# Editing a minibinder against a Demequina DUF559 protein

The starting design is a 64-residue minibinder with two helices. Its target is a DUF559 domain-containing protein from an unclassified Demequina, possibly just one domain of it.

Target sequence: MSVLENLDIAALCTSPLEQVVLLDAALNRGLLDPGGLPFLRHGTEARRRWVVSSVDARAQSLLESIARVELREAGLTVIPQAEIAGVGAVDLLVEGHVVVETDGYEFHRRRDQFARDRDRDRQLALDGYATLRYASGDVLRDPGRIVEDVVAVLWRRGWFSPTVRTNLDRAARVSGPRWWSLPASRH

Starting design: DAKRRFKELYIRILKELIRPLRAMWKNGPSREAQREAFWKYMLRLEEVMGRRRRRERRRRRRRR

The predicted pose of the binder on its target:
Amino acid sequence: MSVLENLDIAALCTSPLEQVVLLDAALNRGLLDPGGLPFLRHGTEARRRWVVSSVDARAQSLLESIARVELREAGLTVIPQAEIAGVGAVDLLVEGHVVVETDGYEFHRRRDQFARDRDRDRQLALDGYATLRYASGDVLRDPGRIVEDVVAVLWRRGWFSPTVRTNLDRAARVSGPRWWSLPASRH
Amino acid sequence: DAKRRFKELYIRILKELIRPLRAMWKNGPSREAQREAFWKYMLRLEEVMGRRRRRERRRRRRRR
Repeated sequence: MSVLENLDIAALCTSPLEQVVLLDAALNRGLLDPGGLPFLRHGTEARRRWVVSSVDARAQSLLESIARVELREAGLTVIPQAEIAGVGAVDLLVEGHVVVETDGYEFHRRRDQFARDRDRDRQLALDGYATLRYASGDVLRDPGRIVEDVVAVLWRRGWFSPTVRTNLDRAARVSGPRWWSLPASRH
Repeated sequence: DAKRRFKELYIRILKELIRPLRAMWKNGPSREAQREAFWKYMLRLEEVMGRRRRRERRRRRRRR
């Protein structure tokens, strides 16, 4: 059974968000051709359309996929793996102002990696970005907090434009309570 | 080679993830158990495959 066939069957036993996480990982690793996505057959048409529109092959971890979907579903503009001069690629750049970094839990983290992360965070601050960093537990347990924190930063820093407000209001009217994070229907 | 081995490992882990989730979906103890099983297996997969890529990108930046 192919990668696509297994990921299509996943619609029967995963939430829409969980299916996006699986698809992103396969796309990012070159294990799945994006041209196969229109051929997903399981789940409702609405679910399939949402899943296809929600994947992003730039996600390098499940944590990035979760944070991206949460932020985009809230109406925020998210650029995954945004290149920032003097820093390199950041996990997510939100509304051009807020960097969101998601860190896997690593028990082998070395002292030099810690220092490099601090150097990058300092450079981002000097360049006028706000950086929010989340451990895997934060993302998995309460991904909605990421949205709340980003919105609070946008507001406090004077980056909460009328366009951002309009987009957030529109998203709240269209989306029900996070239906895409719920488990697949039984039966 | 290495890419082919990673693809085979990914397919194996994906099958190992989907099979128990489908069984739990019909008769499982709770939605929380199903969600936790998904994240447990997915985190294992991503530790093997995703961490190597992030470290390689950071090292290439520094070499310049």

The structures described here, and every reported gain or loss, are computational estimates rather than measurements.

The binder's first helix lies along the target's N-terminal region, running from target Val3 and Leu31 to Cys13. Its second helix covers target Glu18, Val21, Leu22 and Leu62, and continues toward Arg29.

Each round makes two binder edits to the parent sequence, the best design so far. Only a variant that ranks higher is carried forward. Because edits come in pairs, neither partner can be judged alone.

## Round 1

How do K7I and R22A, both in the first helix, affect the design?

Result: The variant ranks lower and has no reliable pose. In the parent sequence, binder Lys7 touches target Val3 and Leu31, while binder Arg22 lies against target Ile9 and Cys13. Long charged side chains can pack through their carbon stems, and shorter replacements may lack that reach.

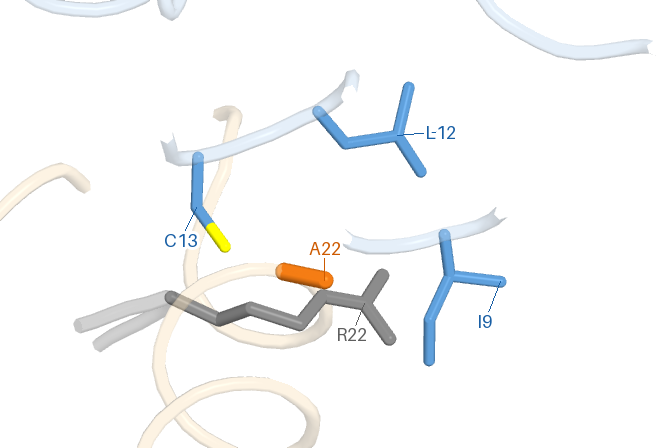
R22A near target Ile9, Leu12 and Cys13, with the old side chain gray, the new one orange and target residues blue. These views use one predicted model apiece and draw its polar contacts as dashes; the text goes by what most predictions agree on, which may be fewer bonds.

## Round 2

What happens with M42I and E47R in the second helix?

Result: The ranking falls, and the binder cannot be placed with confidence. Flexible binder Met42 fits against target Val21, Leu22 and Leu62, where branched isoleucine may be too rigid. Binder Glu47 has no stable contact to explain any effect of reversing its charge.

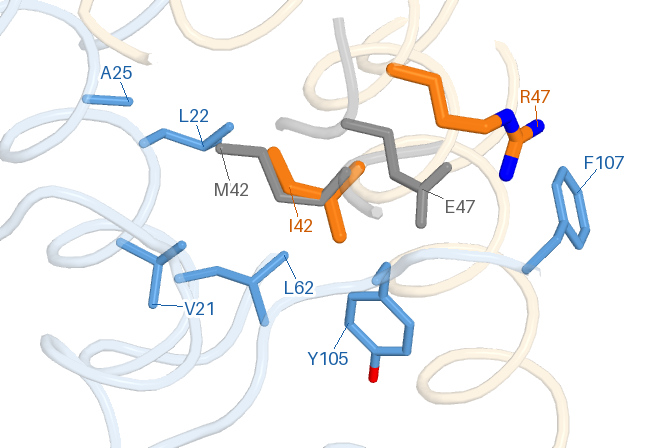
M42I and E47R with target Val21, Leu22, Leu62 and Tyr105.

## Round 3

How does the second helix respond to L43F and G50E?

Result: This pair ranks higher and is kept. Binder Leu43 touches only target Leu62, whereas phenylalanine also reaches Tyr105 and Leu140, plausibly filling more of a hydrophobic patch. Binder Glu50 loses glycine's faint touch on target Arg29 but may steady the helix. Binder Tyr10 gives up a hydrogen bond to the backbone of target Leu22.

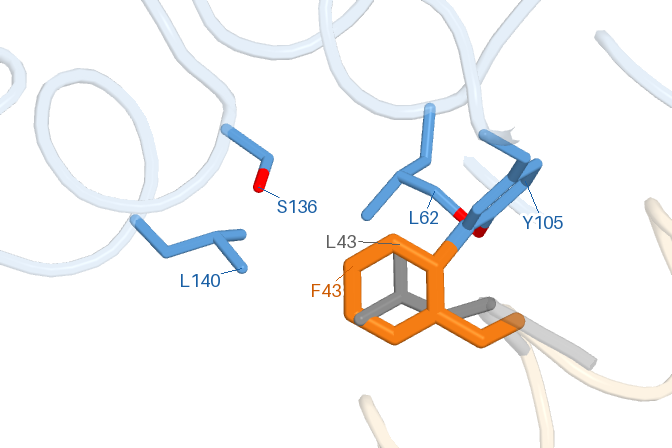
L43F among target Leu62, Tyr105, Ser136 and Leu140.

## Round 4

Where do L17F and E46D, one in each helix, leave the design?

Result: It ranks far lower, without a dependable pose. Binder Glu46 rests on target Ser61 and Leu62 and hydrogen-bonds to the latter's backbone, which shorter aspartate may not reach. Phenylalanine could also crowd the spot where binder Leu17 meets target Leu22.

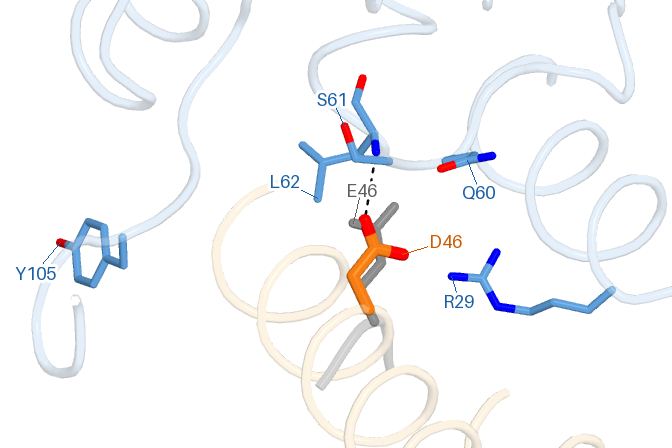
E46D near target Arg29, Ser61, Leu62 and Tyr105.

## Round 5

What follows from I11E in the first helix and Y41H in the second?

Result: The variant ranks higher and becomes the parent sequence. Binder Glu11 retains isoleucine's contact with target Val3 and adds Ser2, suggesting that this edge accommodates a polar tip. Binder Ile18 shifts from target Asn6 to Ala10. Neither tyrosine nor histidine at binder position 41 engages the target consistently.

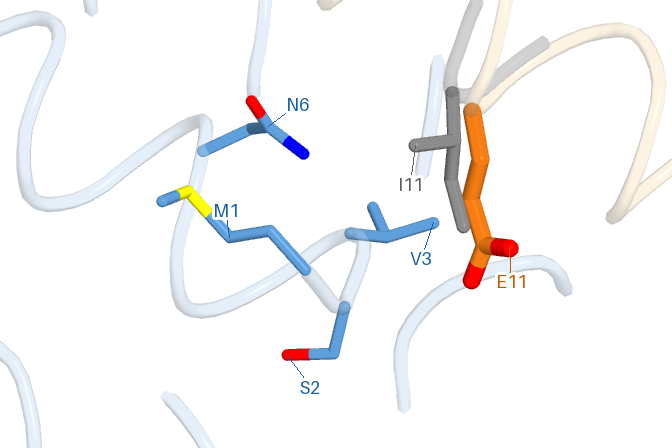
I11E beside target Met1, Ser2, Val3 and Asn6.

## Round 6

How do F38K and M42E, a turn apart in the second helix, fare?

Result: They rank far lower, and no trustworthy pose emerges. Binder Phe38 covers target Thr14, Glu18 and Leu22, and binder Met42 touches target Leu22 and Leu62. Placing charges against this largely nonpolar surface probably costs both packing and favorable contact with water.

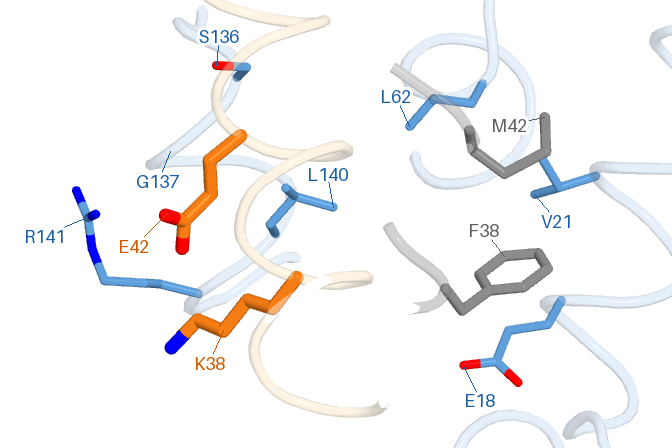
M42E and F38K, with the variant laid onto the earlier design's pose, near target Glu18, Val21, Leu62 and Leu140.

## Round 7

What do F6N and P20H in the first helix bring?

Result: The ranking rises, so both edits stay. Binder Asn6 gives up phenylalanine's contact with target Leu31, but neighboring binder Lys7 gains a hydrogen bond to the backbone of target Gly30. Binder Tyr10 moves from target Val3 and Ala26 toward Ala25. Position 20 has no lasting contact either way, though removing proline may regularize the helix.

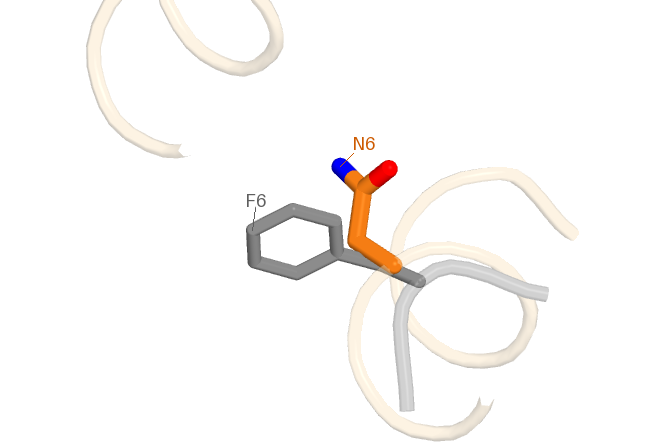
F6N, with the old binder laid onto the new pose and no target residue close enough to draw.

## Round 8

What is the effect of R22E in the first helix with F38I in the second?

Result: The design ranks far lower, and its placement is uncertain. Isoleucine remains hydrophobic but may not replace the broad ring of binder Phe38 over target Thr14, Glu18, Val21 and Leu22. Glutamate offers less nonpolar stem than binder Arg22 does to target Ile9 and Cys13.

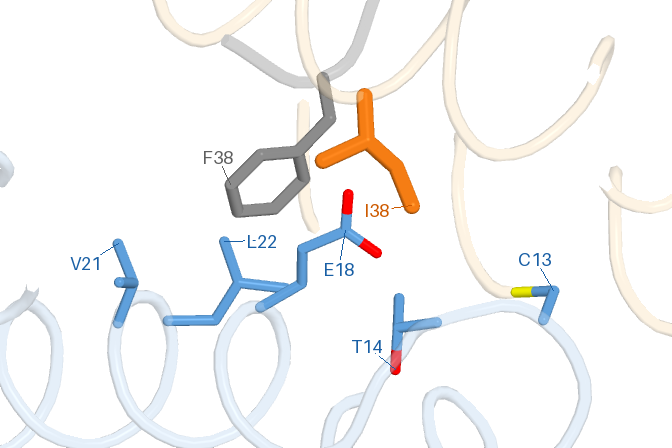
F38I against target Thr14, Glu18, Val21 and Leu22.

## Round 9

How do the second-helix edits F38Y and E50I compare with the parent sequence?

Result: They rank far lower. Binder Tyr38 gains a hydrogen bond to the backbone of target Glu18 but loses Val21, and binder Trp39 loses its own hydrogen bond to Glu18. The added hydroxyl may disturb a close fit. Binder Ile50 also lacks the contact with target Tyr105 that Glu50 now makes.

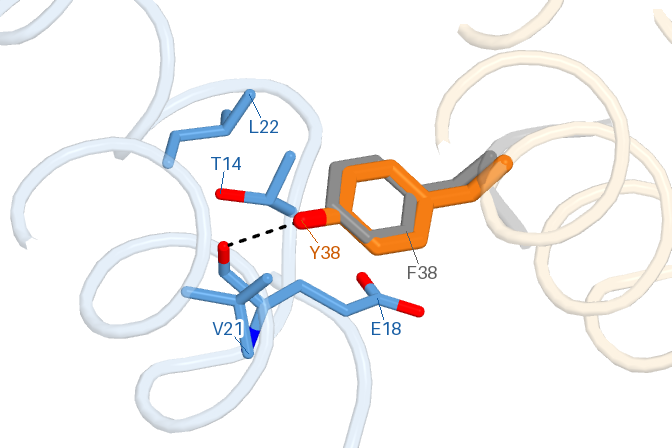
F38Y beside target Thr14, Glu18, Val21 and Leu22.

## Round 10

What comes of pairing I18A in the first helix with E46L in the second?

Result: A far lower ranking follows, with no convincing pose. Alanine probably leaves a gap where binder Ile18 fits among target Asn6, Leu7, Ala10 and Leu22. Leucine's side chain cannot reproduce the hydrogen bond from binder Glu46 to the backbone of target Leu62.

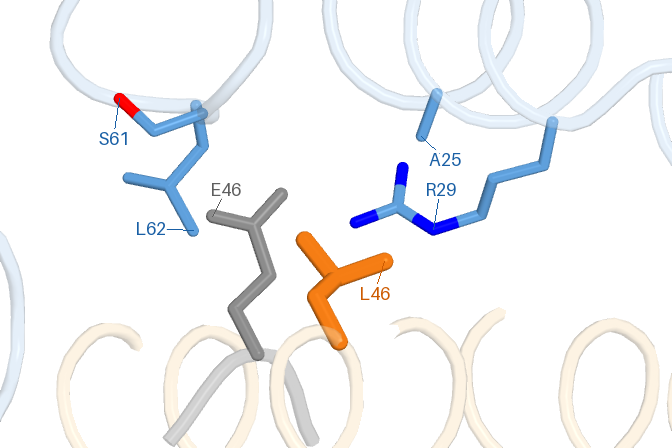
E46L near target Ala25, Arg29, Ser61 and Leu62.

## Round 11

Where does the design stand after Y10I and E50K, one per helix?

Result: It ranks lower. Binder Ile10 keeps tyrosine's contacts with target Arg29 and Leu31 but misses Ala25, perhaps for lack of length. Binder Lys50 only grazes target Tyr105 and Glu106. Despite some new contacts elsewhere, binder Trp39 loses its hydrogen bond to target Glu18, and binder Met42 leaves target Leu22.

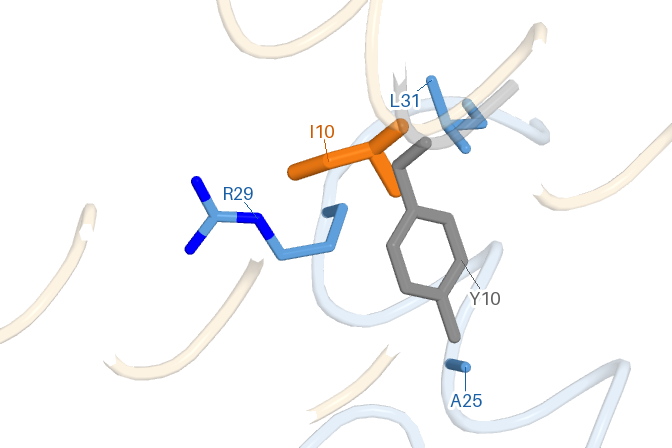
Y10I beside target Ala25, Arg29 and Leu31.

## Round 12

How do W25Y, late in the first helix, and E50Y in the second perform?

Result: The pair ranks far lower. Binder Trp25 hydrogen-bonds to the backbone of target Leu12. Tyrosine loses that bond and instead bonds to the backbone of target Ser185, Arg186 and His187, a tail that may be a poorer anchor. Binder Tyr50 leaves target Tyr105 and only brushes Glu106.

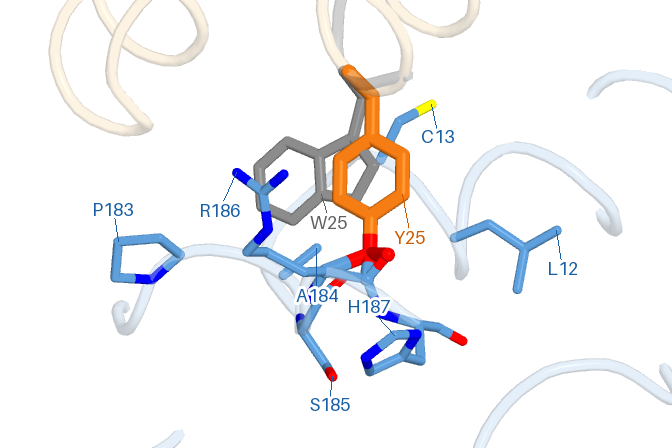
W25Y between target Leu12 and Cys13 and the stretch from Pro183 to His187.

## Round 13

What happens when the first helix receives Y10Q and L14M?

Result: The ranking drops far lower. Like isoleucine, glutamine at binder position 10 retains target Arg29 and Leu31 but loses Ala25, again suggesting a role for the ring. Binder Met14 settles on target Ala26, which leucine only skims. Binder Phe38 also loses touch with target Thr14.

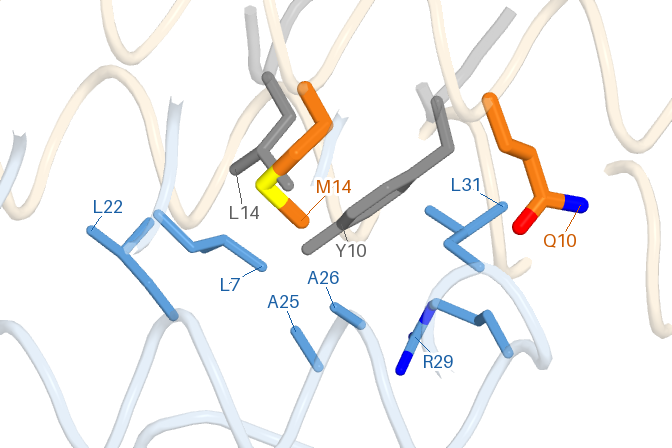
L14M and Y10Q near target Leu22, Ala25, Ala26, Arg29 and Leu31.

## Round 14

How do R22L and W25H, close together in the first helix, turn out?

Result: They rank higher and are carried forward. Binder Leu22 preserves arginine's contacts with target Ile9 and Cys13 and adds Leu12. This patch seems to suit a substantial nonpolar side chain, consistent with the alanine and glutamate variants. Binder His25 contacts the target's tail less than tryptophan does, but, unlike tyrosine, keeps the hydrogen bond to the backbone of target Leu12.

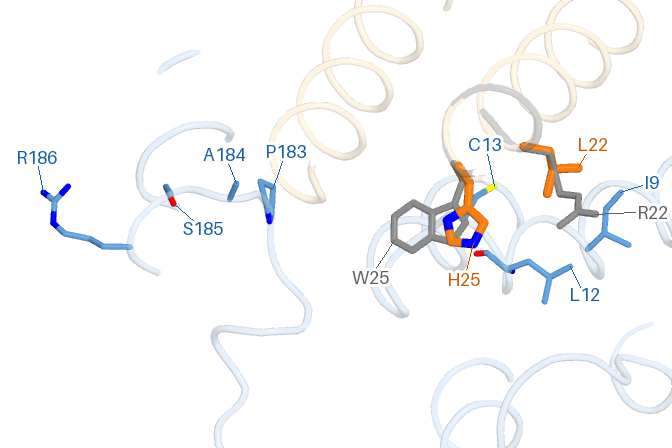
W25H and R22L around target Ile9, Leu12, Cys13 and Arg186.

## Round 15

What do K7F in the first helix and F38N in the second do to the ranking?

Result: The variant ranks far lower and yields no reliable pose. Phenylalanine's side chain cannot make binder Lys7's hydrogen bond to the backbone of target Gly30. Small, polar asparagine probably covers target Val21 and Leu22 less well than binder Phe38.

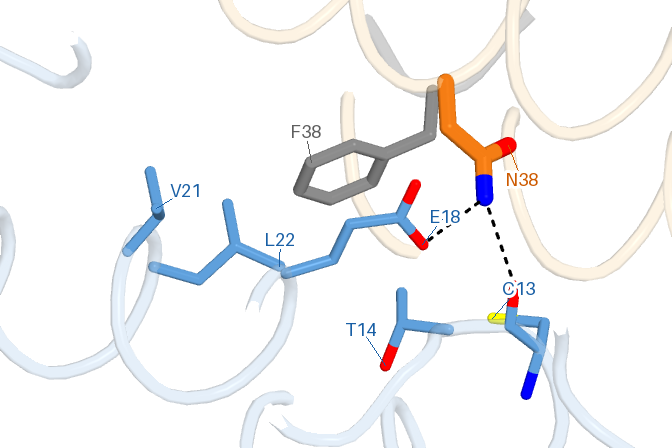
F38N near target Thr14, Glu18, Val21 and Leu22.

## Round 16

How does the design fare with G28R in the connecting loop and R62A near the C-terminus?

Result: It ranks higher, and both edits are kept. Binder Arg28 lightly touches target Arg186 and His187, where glycine has no regular contact. Neither residue at binder position 62 makes a stable contact here. These contacts do not explain the gain.

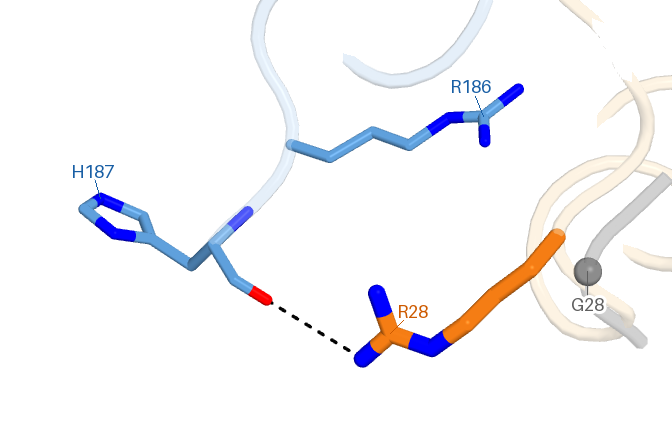
G28R near target Arg186 and His187.

## Round 17

What follows from I18V in the first helix and E46D in the second?

Result: This variant ranks far lower. Binder Val18 holds only target Ala10, losing Asn6, Leu7 and Leu22. Binder Asp46 touches target Tyr105 but loses Ser61 and Leu62, including the backbone hydrogen bond. Each edit removes just one carbon, suggesting that reach matters at one or both sites.

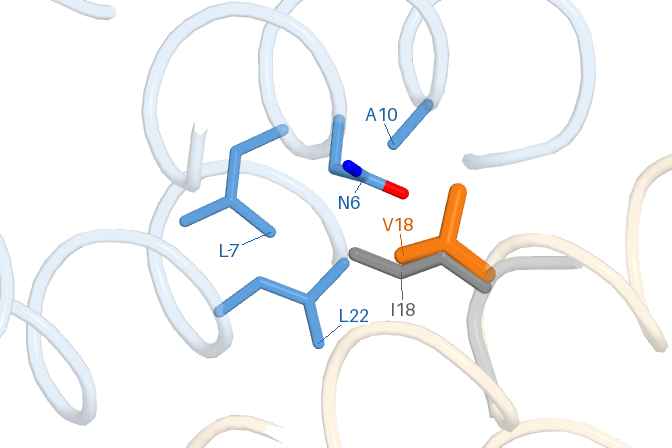
I18V among target Asn6, Leu7, Ala10 and Leu22.

## The resulting design

The best design comes from round 16 and combines F6N, I11E, P20H, R22L, W25H, G28R, Y41H, L43F, G50E and R62A. It ranks far higher than the start, with a confidently predicted interface.

Final sequence: DAKRRNKELYERILKELIRHLLAMHKNRPSREAQREAFWKHMFRLEEVMERRRRRERRRRRARR

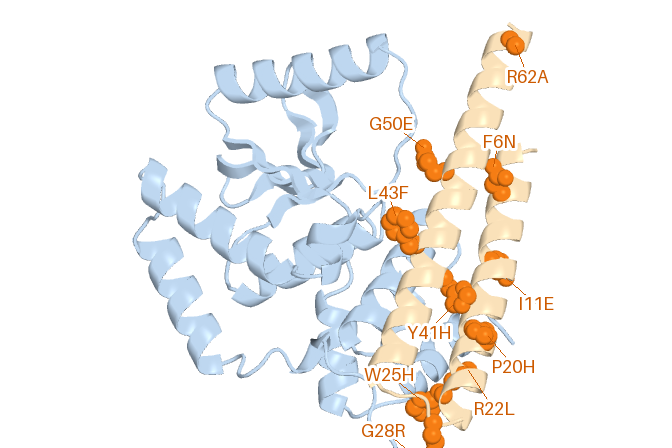
The whole final complex, with the target pale blue, the binder pale orange and side chains that differ from the start as orange spheres.

## What this target wants

The predictions favor a hydrophobic center. Binder Ile18, Phe38 and Met42 converge on target Leu22, while binder Trp39 and Phe43 cover the surface around target Leu62. Binder Tyr10 spans target Ala25, Arg29 and Leu31, and the leucine at binder position 22 suits target Ile9 and Cys13.

Around that center, they favor polar groups with the reach to hydrogen-bond: binder Lys7, His25 and Glu46 to the backbones of target Gly30, Leu12 and Leu62, respectively, and binder Trp39 to target Glu18. Glutamate is accommodated at binder positions 11 and 50.

With the caution that every edit has a partner, the predictions argue against shrinking binder Ile18 or Glu46, removing the ring of Tyr10, charging the center, or replacing Phe38, even with tyrosine. Extra hydrogen bonds to the target's tail do not ensure a higher ranking.